# Antibody substitutions against 4a-hydroxytetrahydrobiopterin dehydratase

The target was 4a-hydroxytetrahydrobiopterin dehydratase from Saccharomycetales incertae sedis.

Target sequence: MINKISKIPPIKLTSQQITGNLIGLRNWVCKDNNTSISKDFNFKNFEDTWSFLTKISMRSHLIGHHPTIVNTYNKVNLKLTTHDCNGLSDIDFKMAKKFDDYYKNYE

Starting antibody Fv, numbered sequentially along each chain: VH: EVQLVESGGGLVQPGRSLRLSCTTSGFTFNVFIISWFRQAPGKGLEWVGFIRMKADDNTAEYAAFVKGRFTISRDDSRSIAYLQMTSLKPEDTAVYYCSRMTMVFMKVDYWGQGTLVTVSS VL: DILMTQTPLSLSVTPGQPASISCKSSQSLADWIGFIYLYWYLQKPGQSPQLLIYEASDRASGVPERFSGSGSGTDFTLKIRRVEAEDVGVYYCMQTKQTPFTFGQGTKVEIK

Here is the predicted structure of the unmutated complex.
């Protein structure tokens, strides 16, 4: 059973807001005409990769906000967007930061 | 390199007005919130207020003790923020700092060197 | 308003020894996503504050590894593994979860 917290509907960020918030992230880039952000992650081995993906999956489920995940062996691409606003919201940036925090243990 | 430089401080009598400037360089000014802080001599740090970006209609918020007397503004074309102080009191004596802040993370990462405002007879 | 309480207010430390500073907030500094709005600053004598730790535990660029931050909710700690002479000054915690932004009282760190 999913335990989701009621939340305020997301508000689409402007290009100005997106630019300012990307400065605070490492190696996340805009995609899809500024409607998503994406980052590539590399790992030592598959065990570390799947450990990371497990953390990502649990956090995404808890928040109710899921990235697109593409994985091959020790490489992961994560893409975040907010479908409800057809663009980027504060949730995307905060989730990106959290994923970066998880990744610090594998660098 | 990111720089913020405050100017306009000095000695002023109670009841008078003073405008501080925060001149910035080395970053894209118009995508950051600008926040003002102060520190009375020998005392701790205190938040004064901030001004948001044009995307948020340049709205400002202030600490309760300065609301109504101080106004923060910004000029994105010149990359300068201002703190207009009126009805100054001796308890406003402090070093005033400007800093930059991000919207979503609310991170205050760079501070200026400060400008001293002394309010006394 | 969120009250921030630092302890101790003063530390005298032998060079090379560890130091630990506590910061306690009157309410949680996490939002519903779990993002933590807690920051640590060092103000060296005669200087403006400089960011040491952001988001409770991340070192700012150029900050030595001997500095570490930890904690969640309402209880936060800054540690200096081996204090050096250049670490003297006043350390402040600050919250930006809500306005007014508030600081701890400061912890003065001195070398004895």
């Amino acid at each position: 059973m999913i335990n989701k917290i009621s939340k305020i509907p997301p508000i689409k960020l402007t290009s100005q807001q997106i630019t300012g918030n990307l400065i605070g992230l490492r190696n996340w880039v805009c995609k899809d005409n500024n409607t998503s952000i994406s980052k590539d992650f590399n790992f030592k081995n598959f065990e570390d990769t799947w450990s990371f993906l497990t953390k990502i999956s649990m956090r995404s489920h808890l928040i109710g906000h899921h990235p697109t995940i593409v994985n091959t062996y020790n490489k992961v691409n994560l893409k975040l967007t907010t479908h409800d606003c057809n663009g980027l919201s504060d949730i995307d940036f905060k989730m990106a930061k959290k994923f970066d925090d998880y990744y610090k243990n594998y660098e | 390199e990111v720089q913020l430089v405050e100017s306009g401080g000095g000695l002023v009598q109670p009841g008078r007005s003073l405008r501080l400037s925060c001149t910035t360089s080395g970053f894209t000014f118009n995508v950051f919130i600008i926040s003002w802080f102060r520190q009375a001599p020998g005392k701790g740090l205190e938040w004064v207020g901030f001004i948001r970006m044009k995307a948020d209609d340049n709205t400002a918020e202030y600490a309760a003790f300065v609301k109504g007397r101080f106004t923060i503004s910004r000029d994105d074309s010149r990359s300068i923020a201002y703190l207009q102080m009126t009805s100054l009191k001796p308890e406003d004596t402090a070093v005033y700092y400007c800093s930059r802040m991000t919207m979503v993370f609310m991170k205050v990462d760079y501070w200026g060197q400060g400008t001293l405002v002394t309010v006394s007879s | 308003d969120i009250l921030m309480t630092q302890t101790p207010l003063s530390l005298s430390v032998t060079p090379g020894q560890p130091a630990s500073i506590s910061c306690k907030s009157s309410q949680s500094l996490a939002d519903w996503i779990g993002f933590i709005y807690l920051y640590w600053y060092l103000q060296k004598p005669g200087q403006s504050p400089q960011l040491l730790i952001y988001e409770a535990s991340d070192r700012a660029s150029g900050v030595p590894e001997r500095f570490s931050g930890s904690g969640s909710g309402t209880d936060f700690t800054l540690k200096i593994r081996r204090v050096e002479a250049e670490d003297v000054g006043v350390y402040y915690c600050m919250q930006t979860k809500q306005t007014p932004f508030t600081f701890g009282q400061g912890t003065k760190v001195e070398i004895k």

All structures and binding outcomes here were computed by a model, and none was measured experimentally.

## The light-chain loops and the target's basic residues

The first design paired heavy-chain T102S, in CDR-H3, with light-chain G34E, in CDR-L1. T102 only grazed target N21, and G34 had no steady contact. The pair was predicted to stabilize the complex, and the design became the running best. S102 still only grazed N21, but E34 formed a salt bridge with target R59. That charge pairing probably helped, although neither substitution was tried alone.

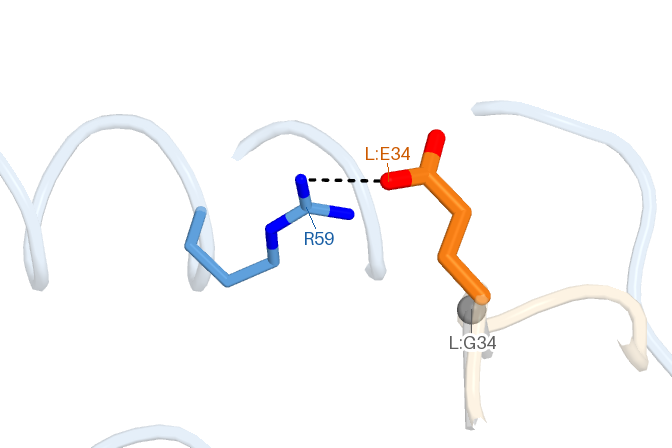
Light-chain G34E beside target R59, with the old side chain in gray, the new one in orange and target residues in blue. These views use one predicted model apiece and draw its polar contacts as dashes; only those that persist from model to model count as bonds in the text.

Light-chain D31E lengthened a CDR-L1 side chain that formed a salt bridge with target K94. It was predicted to destabilize the complex greatly and was dropped. The bridge survived, but neighboring contacts shifted: light-chain W32 lost target K7 and I8, and light-chain I33 exchanged target K94 for L62. Accommodating the extra methylene may have displaced the loop, so conserving the charge was not enough.

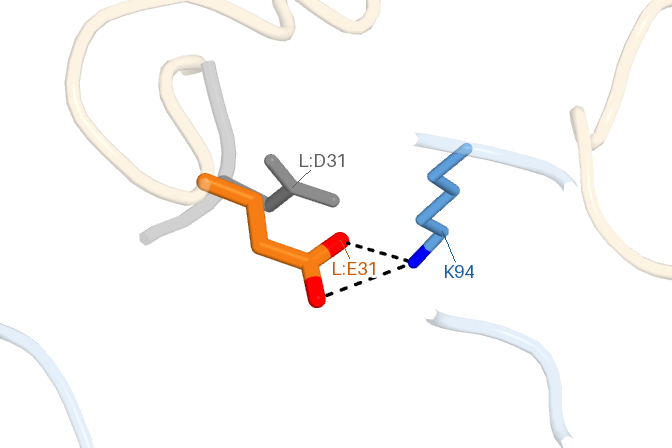
Light-chain D31E beside target K94.

Light-chain E34S and E55S replaced two acids, E34 paired with target R59 and E55, in CDR-L2, with target K97. The predicted complex was less stable, and the running best stood. Both serines barely reached the former partners. Being short and neutral, they could not maintain the salt bridges, a likely cost that could not be divided between the two positions.

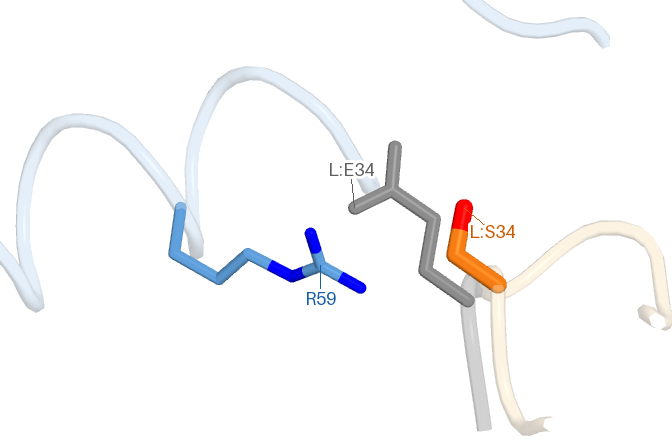
Light-chain E34S beside target R59.

Heavy-chain D56R was combined with light-chain D58I. D56, in CDR-H2, had hydrogen-bonded to target Q17, while D58, in CDR-L2, bridged target K97 and K104 near the like-charged D101. A large destabilization was predicted, and both were discarded. The model found no reliable pose, so new contacts could not be assigned. Removing an acid from between two lysines was one plausible cause, and introducing a long cation near Q17 was another.

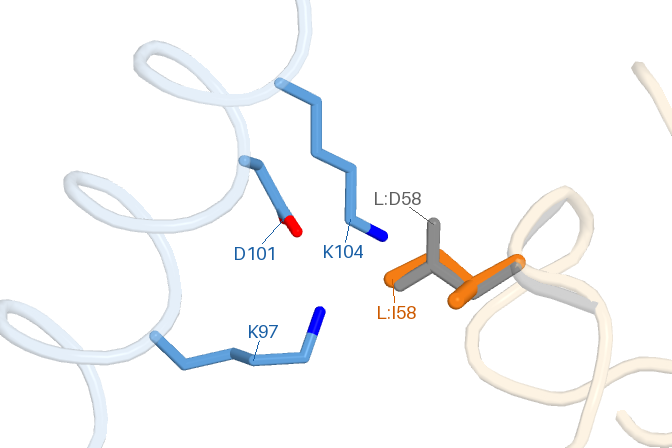
Light-chain D58I, laid onto the earlier design's pose, with target K97, D101 and K104.

## CDR-H1, CDR-H2 and the light-chain loops

Heavy-chain N30S came with light-chain L29V. N30, in CDR-H1, made a backbone hydrogen bond to target Q16, and L29, in CDR-L1, had no lasting contact. Predicted stability was essentially unchanged, so the running best was kept. S30 made the same bond and V29 stayed out of contact. An interaction through the backbone can plausibly survive a change of side chain.

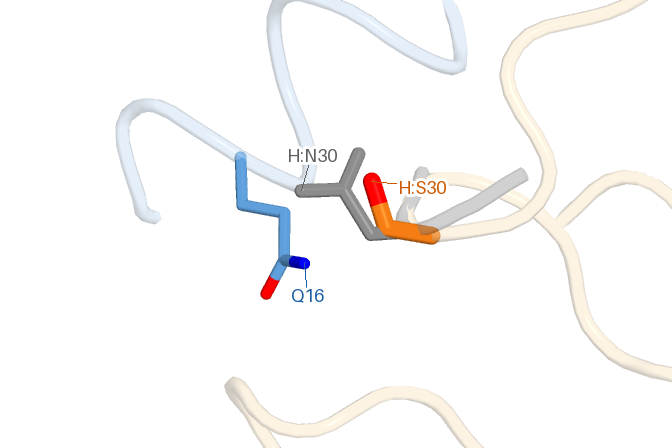
Heavy-chain N30S beside target Q16.

The next design carried heavy-chain D56E with light-chain I33N and Y54M. D56 bonded to target Q17, I33 packed against target I63 and K94, and the framework residue Y54 brushed target K97. Together they were predicted to destabilize the complex, and none was retained. E56 kept its bond and M54 lost contact. N33 hydrogen-bonded to target R59 and the backbone of K94 but no longer packed against I63. Polar bonds, which must compete with water, may have been poor compensation for hydrophobic packing, though the other substitutions could also have contributed.

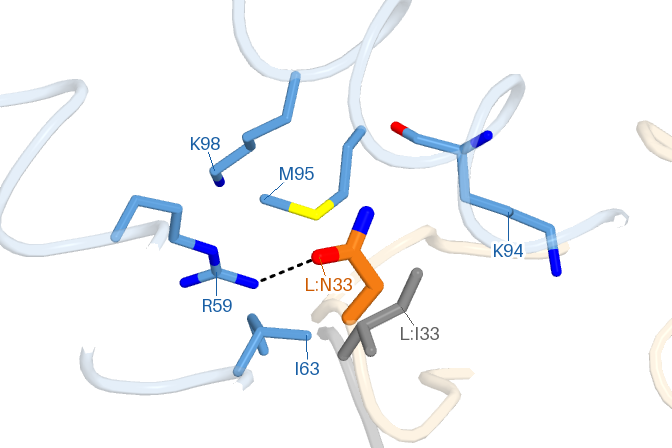
Light-chain I33N among target R59, I63, K94, M95 and K98.

## CDR-H3 and the surrounding loops

Heavy-chain K107R changed a CDR-H3 lysine that had no steady target contact. This single substitution was predicted to stabilize the complex and entered the running best. R107 hydrogen-bonded to the backbone of target G24, and heavy-chain F105 gained packing on the same glycine. Arginine's broad guanidinium group probably reached the backbone more readily than the lysine amine had.

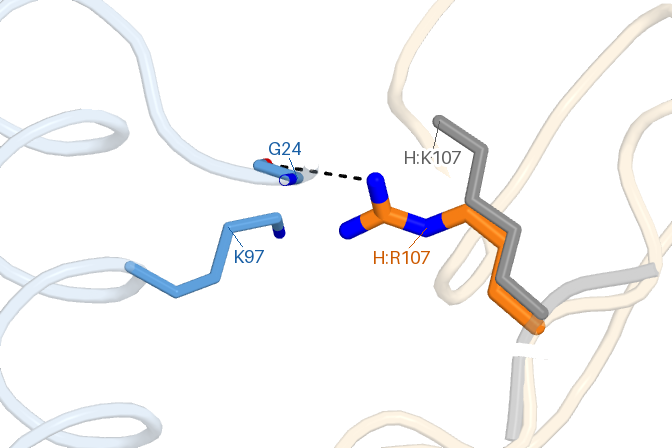
Heavy-chain K107R with target G24 and K97.

Heavy-chain D56S and F105L altered the partner of target Q17 and the CDR-H3 ring that lay against target G24, L25 and F93. The model predicted a less stable complex, and the pair was set aside. S56 still bonded to Q17, whereas L105 made only glancing contacts. Leucine was probably too small to cover the surface the ring had occupied, although this design did not separate the two effects.

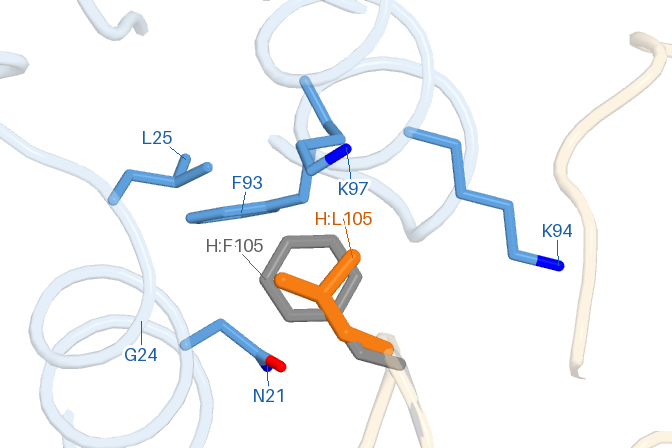
Heavy-chain F105L among target N21, G24, L25, F93, K94 and K97.

Heavy-chain V104M accompanied light-chain D31T. V104, in CDR-H3, packed against target N21, D90 and K94 and made a backbone hydrogen bond to N21, while D31 bridged K94. These substitutions were predicted to destabilize the complex severely and were not kept. No dependable pose emerged. Methionine might have crowded the valine's site, and threonine could not supply a salt bridge, but both explanations remained conjecture.

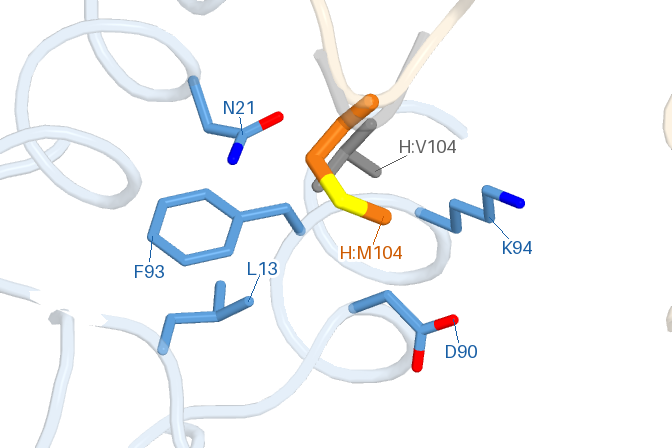
Heavy-chain V104M with target L13, N21, D90, F93 and K94.

Heavy-chain V31N and M103N were joined by light-chain W32A. V31 packed against target Q16, T19 and G20, M103 against Q17, and W32 against I5, S6, I63 and I91. Predicted stability fell, leaving the running best in place. N103 gained a hydrogen bond to target N21, but N31 lost Q16 and A32 had no steady contact. Removing an indole that spanned several isoleucines was a likely cost, though it was not isolated.

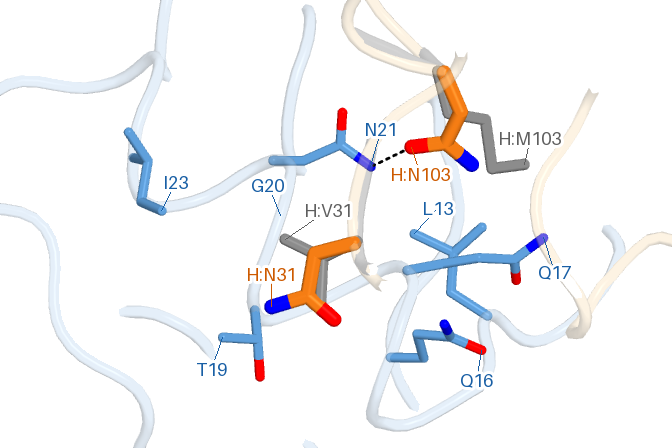
Heavy-chain V31N and M103N with target L13, Q16, Q17, T19, G20, N21 and I23.

## The target helix from Q16 to G24

Heavy-chain M53L and M103S replaced two methionines. M53, in CDR-H2, barely met target Q16 and Q17, and M103 packed against Q17. The design was predicted to stabilize the complex and became the running best. L53 packed against both glutamines, and S103 hydrogen-bonded to target N21 through both its backbone and its side chain. Branched packing and a small hydroxyl facing an amide both appeared to suit this helix, so the credit could not be assigned to either alone.

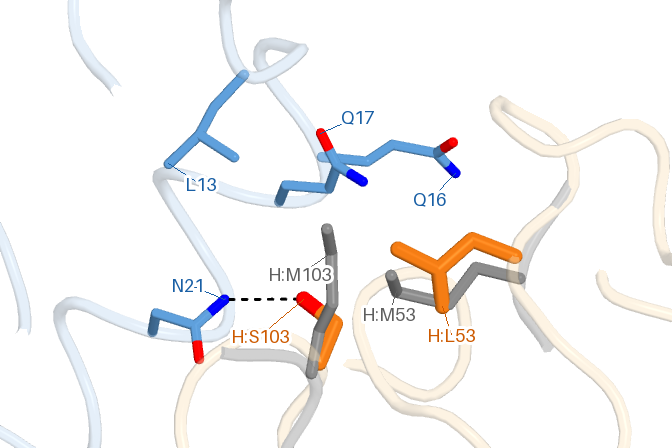
Heavy-chain M103S and M53L with target L13, Q16, Q17 and N21.

Heavy-chain V31Y and F32Y enlarged adjacent CDR-H1 residues. V31 lay against target Q16, T19 and G20, and F32 against I23. Destabilization was predicted, and neither was adopted. Y31 reached I23 but lost Q16, Y32 only skimmed I23, and heavy-chain L53 lost its packing on Q17. The added bulk may have kept the loops from sitting closely on the helix.

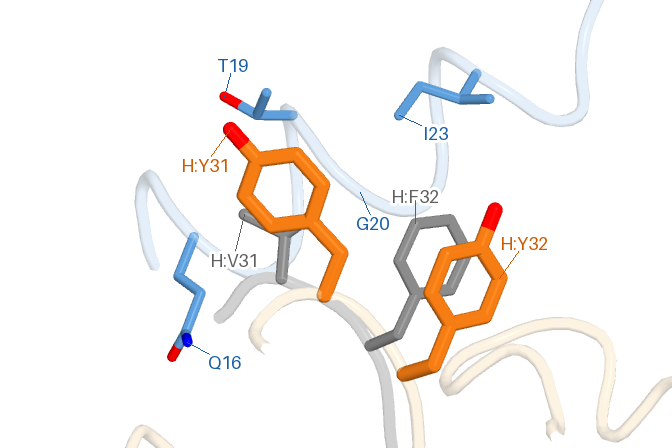
Heavy-chain V31Y and F32Y with target Q16, T19, G20 and I23.

Heavy-chain S103M restored the original methionine, alongside light-chain F35W in CDR-L1. S103 had bonded to target N21, and F35 packed against target K94 and K97. The complex was predicted to be far less stable, so the running best remained. M103 returned to Q17 without the N21 bonds, and W35 gained no new partners. Heavy-chain R107 also lost its bond to target G24 and lay near the like-charged K97. Lost hydrogen bonds and disturbance by the larger ring could both have mattered.

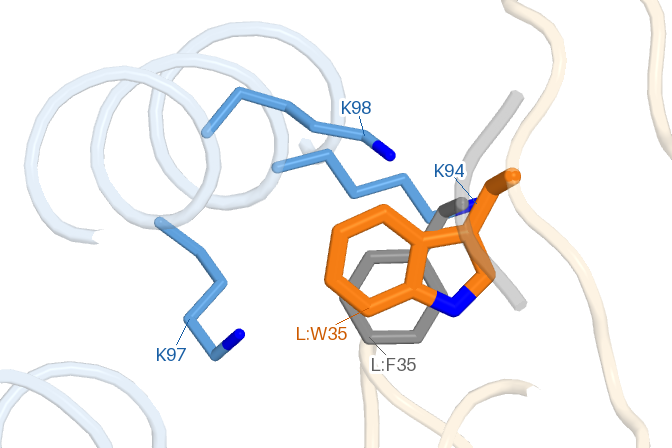
Light-chain F35W beside target K94, K97 and K98.

## The edges of the interface

Heavy-chain K54E and V108P were combined with light-chain L38M. K54, in CDR-H2, grazed target Q16, while V108 in CDR-H3 and L38 in CDR-L1 had no steady contact. The three were predicted to stabilize the complex and were carried into the running best. None made a new contact itself. Heavy-chain S102 gained packing and a hydrogen bond with target N21, while heavy-chain R107 lost its G24 bond and F105 its packing on K94. Proline may have reshaped CDR-H3, but the contacts did not clearly explain the gain.

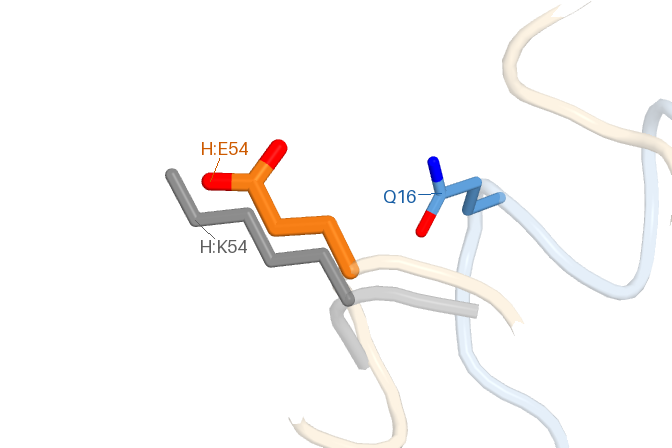
Heavy-chain K54E beside target Q16.

Heavy-chain D56S, now tried alone, replaced the aspartate bonded to target Q17. Predicted stability stayed about level, and D56 was retained. S56 barely reached Q17, and heavy-chain R107 regained its bond to target G24. The Q17 bond thus seemed dispensable, which suggested that F105L had caused the earlier loss with D56S, although the background had since changed.

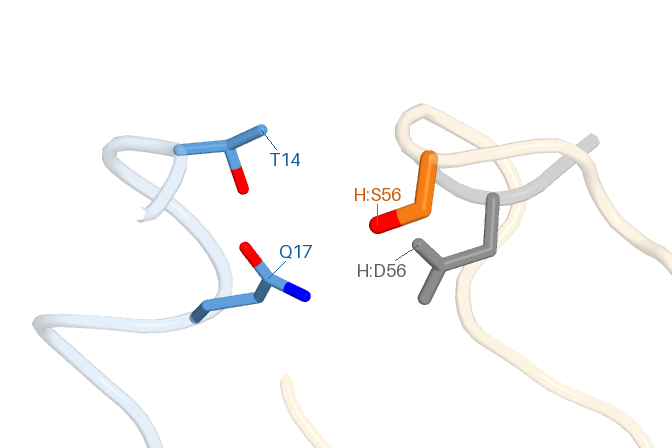
Heavy-chain D56S with target T14 and Q17.

## The resulting complex

The best design overall carried heavy-chain M53L, K54E, T102S, M103S, K107R and V108P, with light-chain G34E and L38M. Its complex was predicted to be far more stable than the starting one, and the interface was modelled with confidence.

Its sequence was: VH: EVQLVESGGGLVQPGRSLRLSCTTSGFTFNVFIISWFRQAPGKGLEWVGFIRLEADDNTAEYAAFVKGRFTISRDDSRSIAYLQMTSLKPEDTAVYYCSRMSSVFMRPDYWGQGTLVTVSS VL: DILMTQTPLSLSVTPGQPASISCKSSQSLADWIEFIYMYWYLQKPGQSPQLLIYEASDRASGVPERFSGSGSGTDFTLKIRRVEAEDVGVYYCMQTKQTPFTFGQGTKVEIK

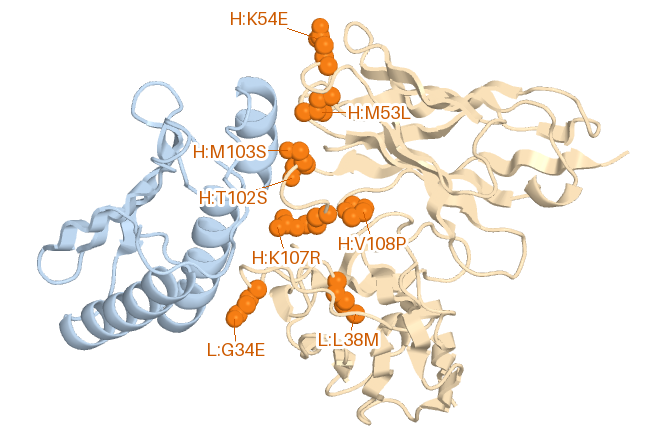
The whole final complex, with the target in pale blue, the binder in pale orange and side chains that differ from the start as orange spheres.

## What the target wants from a binder

The predictions favored acidic light-chain residues opposite the target's basic ones: D31 at K94, E34 at R59, E55 at K97, and D58 at K97 and K104. Length mattered as well as charge, since glutamate could not stand in for D31.

They also favored substantial hydrophobic side chains, with light-chain W32 and I33 against target I63 and I91, and heavy-chain F105 against target L25 and F93. Along the target helix from Q16 to G24, the preferred heavy-chain residues were compact V31, L53 and V104, with F32 on I23 and small hydrogen-bonding S102 and S103 at N21. Arginine was favored over lysine at heavy-chain 107, while heavy-chain 30 and 56 tolerated serine.

The predictions argued against removing the light-chain acids, shrinking the large hydrophobic residues or making them polar, and adding bulk at heavy-chain 31, 32, 103 and 104 or light-chain 35. Most of these cautions came from combined substitutions and were therefore less certain for any single position.